Scientist: The starting design is a 73-residue minibinder against a YCII-related domain-containing protein from a Myxococcales bacterium.

The target sequence is MADFMFLYRASAEANQRAMGTPEAARASMQAFMTWIQELERKGHVKDYGQPLDRAGKVVRGPGVATDGPFTELKDLVLGFTLIQAESLEEAARLAEGCPMLQGEASVEVRPIAQANY

The binder starts as MKLKDLKKEKKEFKKEFRKKASSKKDEELLELAEEIFEEFLEKIKNSKSKKSQKFYESMFLWFMKMLKLAMEV

Predicted starting complex, target first:
């Protein structure tokens, strides 16, 4: 088993369509919970992760910070989940089930760098 | 996380949510947040294992934060 980060990415507009009405929000939440629960049942979840606030800062040096990368509205990191799988290919197949993909989002799958054991 | 801590988080979250609410749609999302919170509290209360409890606690925090973010647009 190796570790992989799922990074959920979408535009602010796509997120608003998914979460901006009660009906959409409940449907999106139920679908996401069902998918995560299936991953957990199969033993793939190491950390459920957290959604990320839209607010942020980009720090480039001492005393050099800006109010985040707000110029990239098409591709915000909205949250993360930590997954274990046998390979990057398996992790990507697991990510294909993510319901956010139907709402113009993506799941970026990144292997966690391993220290030799 | 204890149920008491989750109730405290709900209370603080609703307080901030109402400060940001500016439309009828935002108020409808607040009502949804209250419904979802009660559903998750019931599931956590009735969980038979620590694993199931952790799952519902994590999903509760996910959903409350996502609803708050939906109001910021």
């Amino acid at each position: 088993m190796a570790d992989f980060m799922f990074l959920y990415r979408a535009s602010a507009e796509a997120n608003q369509r998914a979460m901006g009405t009660p009906e959409a929000a409940r449907a999106s939440m139920q679908a996401f919970m069902t998918w995560i629960q299936e991953l957990e049942r199969k033993g793939h979840v190491k950390d459920y992760g957290q959604p990320l606030d839209r607010a942020g800062k980009v720090v480039r040096g001492p005393g050099v910070a800006t109010d985040g990368p707000f110029t990239e509205l098409k591709d915000l990191v909205l949250g993360f989940t930590l997954i274990q799988a046998e390979s990057l290919e398996e992790a990507a197949r697991l990510a294909e089930g993510c319901p956010m993909l139907q709402g113009e989002a993506s799941v970026e799958v990144r292997p966690i760098a391993q220290a030799n054991y | 996380m204890k149920l008491k801590d989750l109730k405290k988080e709900k209370k603080e979250f609703k307080k901030e949510f109402r400060k940001k609410a500016s439309s009828k749609k935002d108020e409808e999302l607040l009502e949804l947040a209250e419904e979802i919170f009660e559903e998750f509290l019931e599931k956590i209360k009735n969980s038979k294992s620590k694993k199931s409890q952790k799952f519902y606690e994590s999903m509760f925090l996910w959903f409350m934060k996502m609803l708050k973010l939906a109001m910021e647009v």

How does it sit?

Colleague: Its second and third helices face the target. Helix 2 lies over target Pro22, with binder Glu35 and Glu39 forming salt bridges to target Arg26. Helix 3 runs from target Glu40 past Tyr48 to Met19, and binder Trp62 nestles among target Tyr8, Phe32 and Pro51. All structures and binding outcomes here are computed, not measured.

Scientist: What do the binder edits Lys25Tyr, Glu28Lys and Leu32Ile do in the first round?

Colleague: Predicted binding is essentially unchanged, so the starting design remains the incumbent. Tyr25 gains contact with target Thr21 and Pro22, while Lys28 eases off Pro22 and Ile32 loses target Arg26. These shifts may cancel.

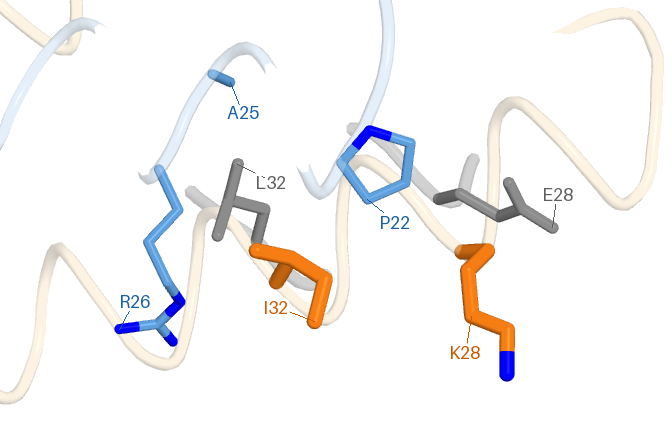
Leu32Ile and Glu28Lys near target Pro22, Ala25 and Arg26, with old side chains gray, new ones orange and target residues blue. Dashes in these pictures mark polar contacts in a single prediction; the text follows the consensus of the predictions, so the two can differ.

Scientist: And Glu28Ala with Ile36Met?

Colleague: The pair is predicted to improve binding and becomes the incumbent. Ala28 hardly reaches target Pro22, but Met36 keeps target Met29 and adds Arg26, plausibly because methionine is longer and more flexible. Binder Lys68 also gains a salt bridge to target Asp53. Neither edit can be credited alone.

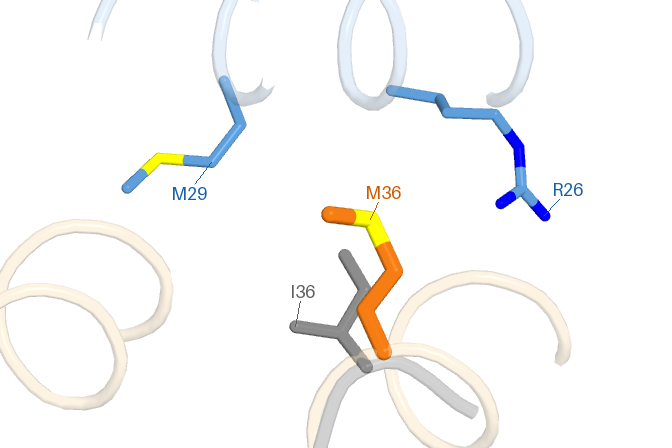
Ile36Met beside target Arg26 and Met29.

Scientist: What about Leu29Val, Lys51Met and Lys65Ile?

Colleague: Predicted affinity is about level, and the incumbent stays. Val29 holds target Thr21 and Pro22 but loses Gly20. Met51 rests against target Glu40 and Tyr48, and Ile65 keeps target Pro51 without lysine's hydrogen bond to Gln50. Binder Trp62 also loses its hydrogen bonds to the target backbone, so these polar contacts seem dispensable here.

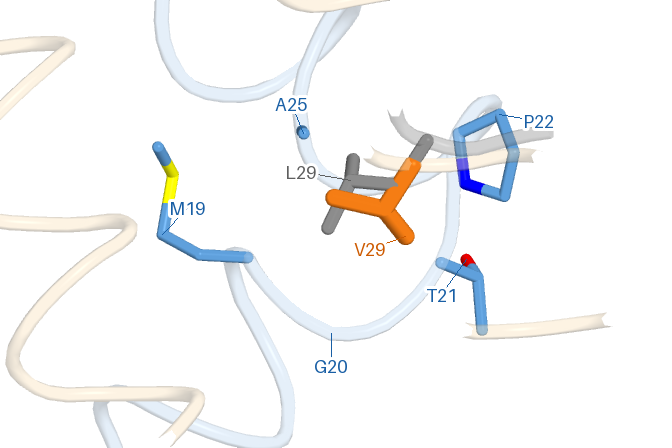
Leu29Val beside target Gly20, Thr21 and Pro22.

Scientist: How do Leu69Tyr and Ala70Met fare?

Colleague: The predicted effect is negative, so both are dropped. Tyr69 hydrogen-bonds to the backbone of target Leu52, and Met70 extends beyond target Met19 to Gly20 and Ala25. However, binder Leu29 loses target Gly20 and binder Phe63 loses target Met19. The added bulk may displace existing packing.

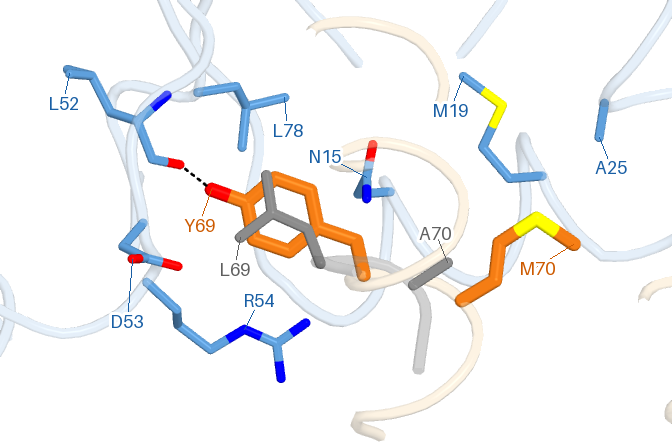
Leu69Tyr and Ala70Met among target Met19, Ala25, Leu52, Arg54 and Leu78.

Scientist: What happens with Ala28Trp and Leu67Tyr?

Colleague: This is expected to be a much weaker binder, and the incumbent holds. Trp28 reaches target Pro22, and Tyr67 meets target Met19 as leucine does. Binder Leu29 loses target Gly20, and binder Trp62 its backbone hydrogen bonds. The rings may crowd this region, though the contacts don't account for so large a drop.

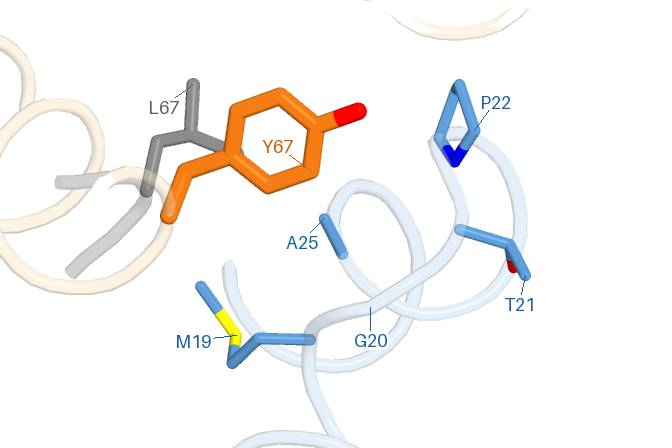
Leu67Tyr near target Met19, Gly20 and Pro22.

Scientist: And Tyr56Leu with Phe63Tyr?

Colleague: They are predicted to impair binding and are not kept. Leu56 gives up tyrosine's faint contact with target Met33 and Gln37. Tyr63 still lies against target Met19 and Met29, but binder Met36 and Phe40 lose that Met29, and binder Met66 loses Met19. A hydroxyl may sit poorly between these nonpolar side chains.

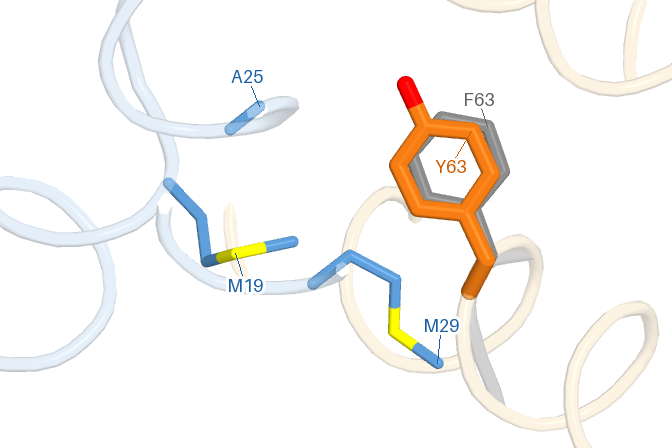
Phe63Tyr beside target Met19, Ala25 and Met29.

Scientist: What does a round with Lys51Arg and Leu61Phe give?

Colleague: Predicted affinity is higher, making this the incumbent. Where lysine only lies against target Glu40, Arg51 forms a salt bridge and a hydrogen bond to its backbone, as suits arginine's broad, charged tip. Phe61 has no consistent target contact, and binder Met59 regains target Tyr48. Arginine offers the clearer explanation, but the edits come together.

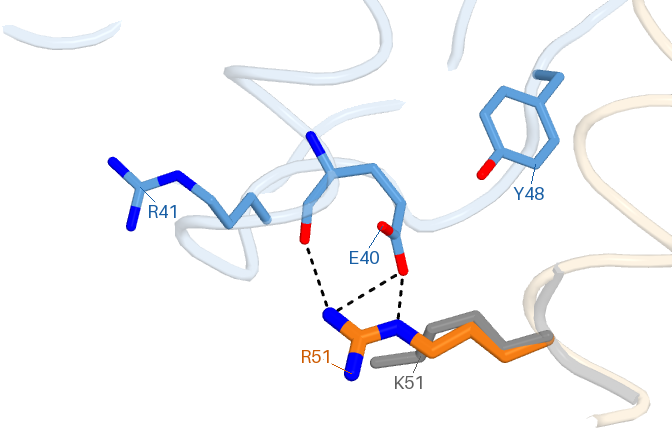
Lys51Arg near target Glu40, Arg41 and Tyr48.

Scientist: What about Leu32His and Leu67Ile?

Colleague: The predicted effect is neutral, so neither is adopted. His32 keeps target Pro22 and Arg26 and adds a hydrogen bond to the Pro22 backbone, while binder Glu35 loses its salt bridge to Arg26. That may be an even trade. Ile67 preserves leucine's contact with target Met19.

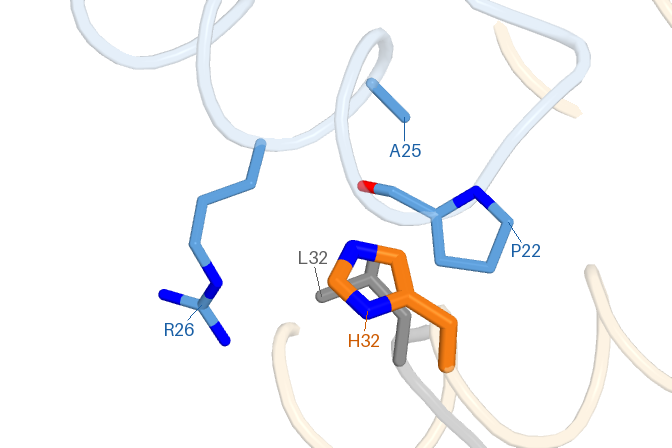
Leu32His beside target Pro22, Ala25 and Arg26.

Scientist: How about Arg51Tyr with Trp62Met?

Colleague: Predicted binding is much weaker, and both are discarded. Tyr51 hydrogen-bonds to target Glu40 but cannot form the salt bridge. Met62 touches only target Tyr48 and Pro51, abandoning Tyr8, Phe32, Gly79 and the backbone hydrogen bonds. A slender chain probably cannot fill the space that tryptophan's broad ring occupies.

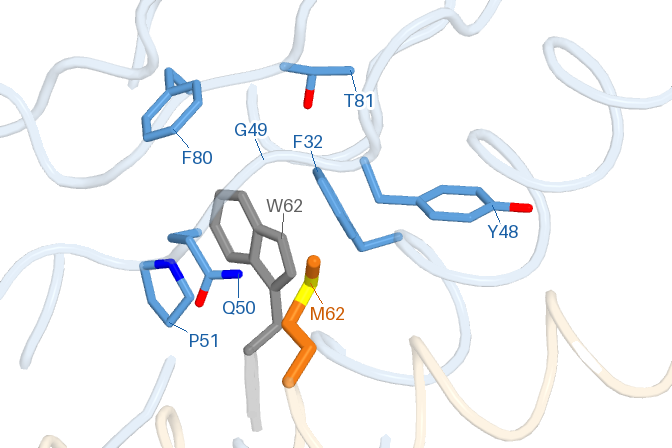
Trp62Met near target Phe32, Tyr48, Gly49, Gln50 and Pro51.

Scientist: And Met59Leu, Leu67Phe and Leu69Val?

Colleague: The predicted effect is strongly negative, leaving the incumbent in place. Met59 spans target Met29, Phe32, Met33 and Tyr48, whereas the shorter Leu59 keeps only Met33. Phe67 moves from target Met19 to Met29, and Val69 from target Asp53 to Arg54. Binder Leu29 also loses target Gly20 and Thr21, suggesting that the disturbance spreads to helix 2.

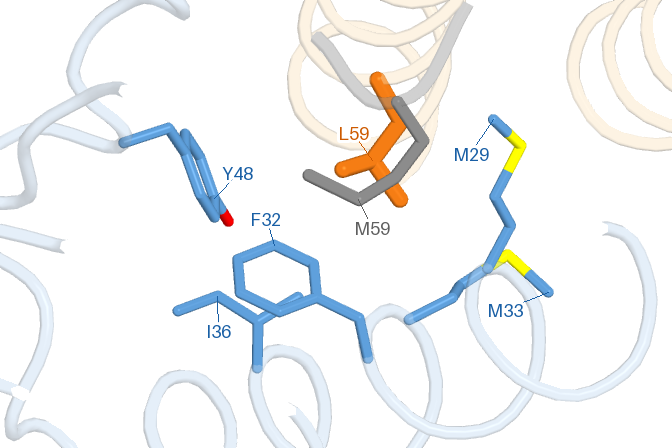
Met59Leu among target Met29, Phe32, Met33 and Tyr48.

Scientist: What do Leu29Asn and Phe61Thr do?

Colleague: They are predicted to impair binding sharply and are left behind. Asn29 only grazes target Gly20 and Thr21, where leucine sits snugly, and Thr61 just brushes target Gln50. Farther away, binder Arg51 loses its bonds to target Glu40. Since valine is tolerated at 29, that position may need a nonpolar side chain.

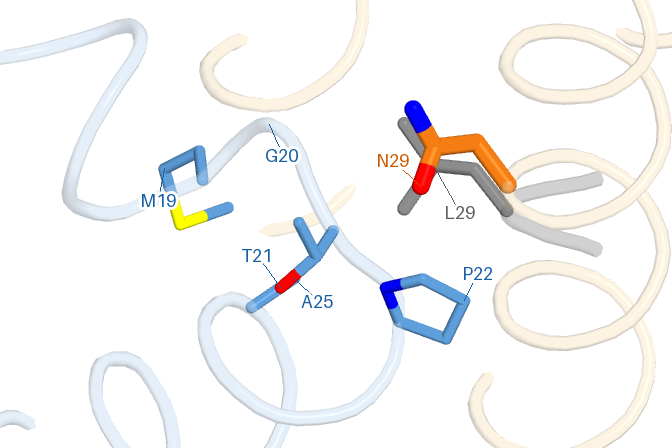
Leu29Asn beside target Gly20, Thr21 and Pro22.

Scientist: And Arg51Tyr together with Ala70Gly?

Colleague: Predicted affinity is lower, so the incumbent stands. Tyr51 has only a glancing contact with target Glu40 and no salt bridge. Gly70 removes the methyl group that meets target Met19, and glycine may also loosen the helix. The drop is smaller than when Arg51Tyr accompanies Trp62Met, which hints that losing tryptophan is costly.

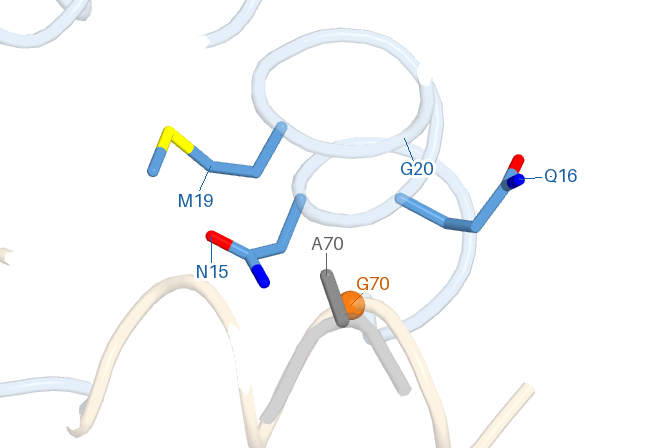
Ala70Gly near target Asn15, Gln16 and Met19.

Scientist: What about Lys68His and Ala70Gln?

Colleague: The result is expected to be a far weaker binder and is set aside. His68 loses lysine's salt bridge to target Asp53, consistent with a shorter, mostly neutral side chain. Gln70 still meets target Met19, but binder Leu29 loses target Gly20 and Thr21. As with methionine, a long side chain at 70 may crowd that corner.

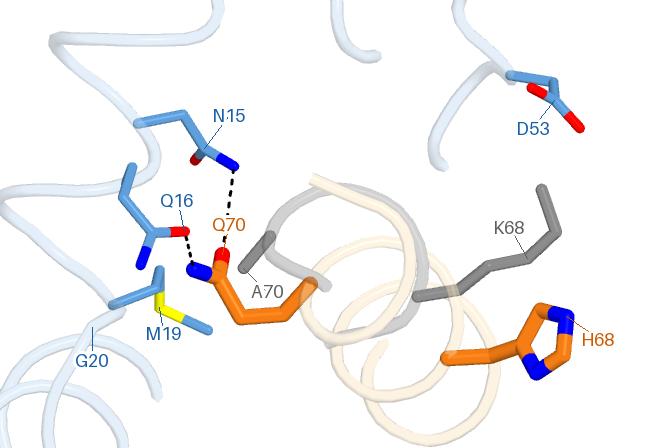
Ala70Gln and Lys68His near target Gln16, Met19, Gly20 and Asp53.

Scientist: How does the round with Phe55Ile and Phe63Trp go?

Colleague: Predicted binding is far weaker, and neither carries forward. Ile55 keeps target Tyr48 and picks up Glu40, but leaves the Met33, Ile36 and Gln37 surface that phenylalanine covers. Trp63 retains target Met29 and loses Met19. One replacement may be too small and the other too large.

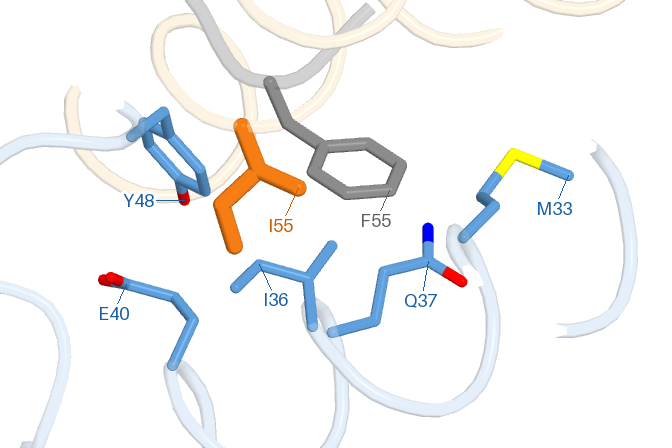
Phe55Ile among target Met33, Ile36, Gln37, Glu40 and Tyr48.

Scientist: And Leu32His, Trp62Lys and Ala70Val?

Colleague: Predicted affinity is much lower, so the incumbent is retained. The binder shifts on the target. Lys62 leaves target Tyr8 and Phe32 for Met19 and Met29, keeping Pro51. His32 slips off target Pro22, and Val70 off target Met19. Replacing a large aromatic anchor with a charged chain is the likeliest cause, though it isn't isolated.

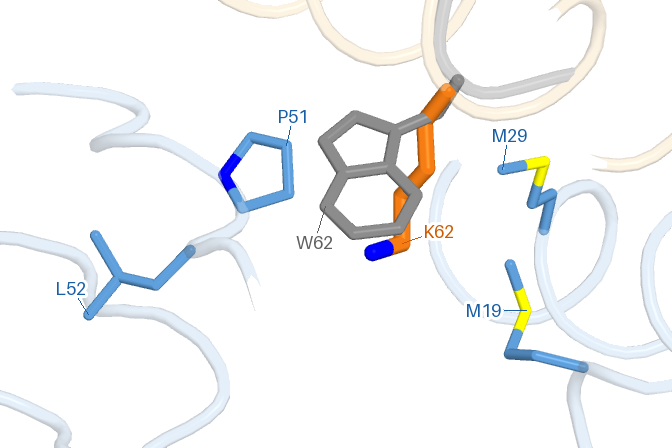
Trp62Lys near target Met19, Met29, Pro51 and Leu52, with the old binder laid onto the new pose.

Scientist: What happens with Lys25Asp, Leu29Thr and Phe55Val?

Colleague: The predicted effect is heavily negative, and all are rejected. Position 25 stays at the fringe. Thr29 makes only faint contact with target Gly20 and Thr21, echoing asparagine. Val55, like isoleucine, meets target Glu40 and Tyr48 but loses Met33, Ile36 and Gln37. Both losses of nonpolar coverage probably contribute.

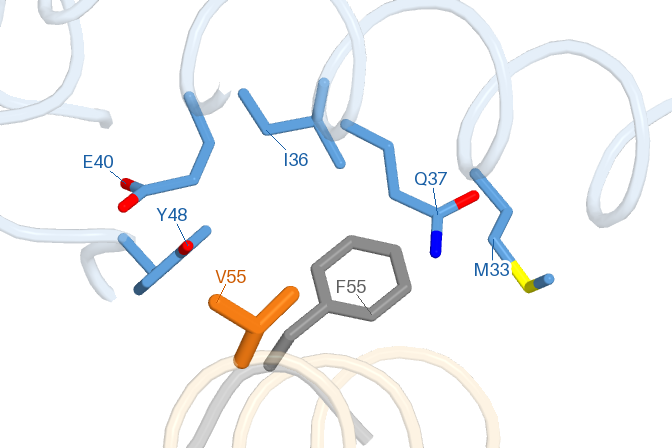
Phe55Val among target Met33, Ile36, Gln37, Glu40 and Tyr48.

Scientist: And Lys65Gln, Ala70Val and Val73Asn?

Colleague: Predicted binding is stronger, and this becomes the incumbent. Gln65 trades the hydrogen bond to target Gln50 for contact with Leu52, keeping Pro51. Val70 covers target Gln16 and Gly20 as well as Met19. Asn73 leaves target Ala12 and Gln16 to hydrogen-bond with Arg54. The credit is shared, but valine's fit here suggests that its earlier showing reflects the accompanying edits.

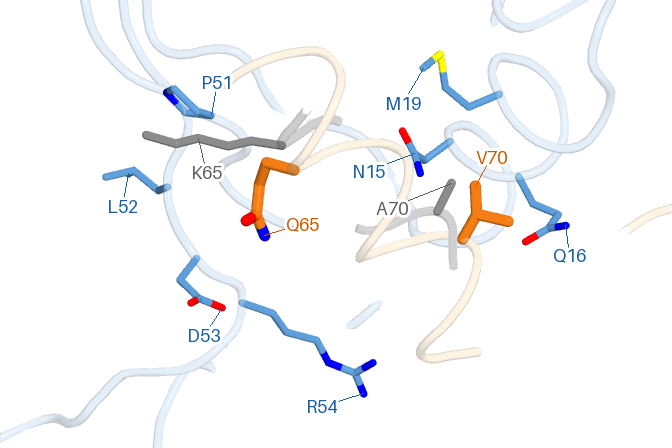
Ala70Val and Lys65Gln near target Gln16, Met19, Pro51 and Leu52.

Scientist: Which design is best overall?

Colleague: That one, carrying Glu28Ala, Ile36Met, Lys51Arg, Leu61Phe, Lys65Gln, Ala70Val and Val73Asn. It is expected to be a much stronger binder than the start, and its interface is predicted with confidence.

Its sequence is MKLKDLKKEKKEFKKEFRKKASSKKDEALLELAEEMFEEFLEKIKNSKSKRSQKFYESMFFWFMQMLKLVMEN

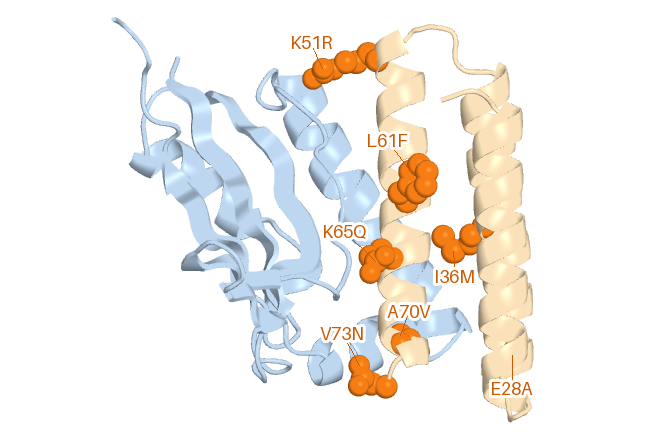
The whole final complex, with the target pale blue, the binder pale orange and side chains that differ from the start as orange spheres.

Scientist: So what does this target want from a binder?

Colleague: The predictions favor a nonpolar core on helix 3, although every inference comes from combined edits. Binder Trp62 fills the space by target Tyr8, Phe32 and Pro51, and its bulk seems more important than its backbone hydrogen bonds, which the final design lacks. Binder Phe55 covers target Met33, Ile36 and Tyr48, binder Met59 reaches target Phe32, and binder Phe63 spans target Met19 and Met29.

Around target Met19 to Pro22, the predictions favor aliphatic binder residues: leucine or valine at 29, leucine or isoleucine at 67, and alanine or valine at 70. On helix 2, Met36 reaches target Arg26 and Met29, while position 32 is more forgiving. At the edges, the favored design pairs binder Arg51 with target Glu40, binder Glu35 and Glu39 with target Arg26, and binder Asn73 with target Arg54.

The predictions argue against shrinking binder positions 55, 59 or 62, enlarging 63, or making 29 polar. They also disfavor aromatic rings at 51 or 67, and glycine or long side chains at 70.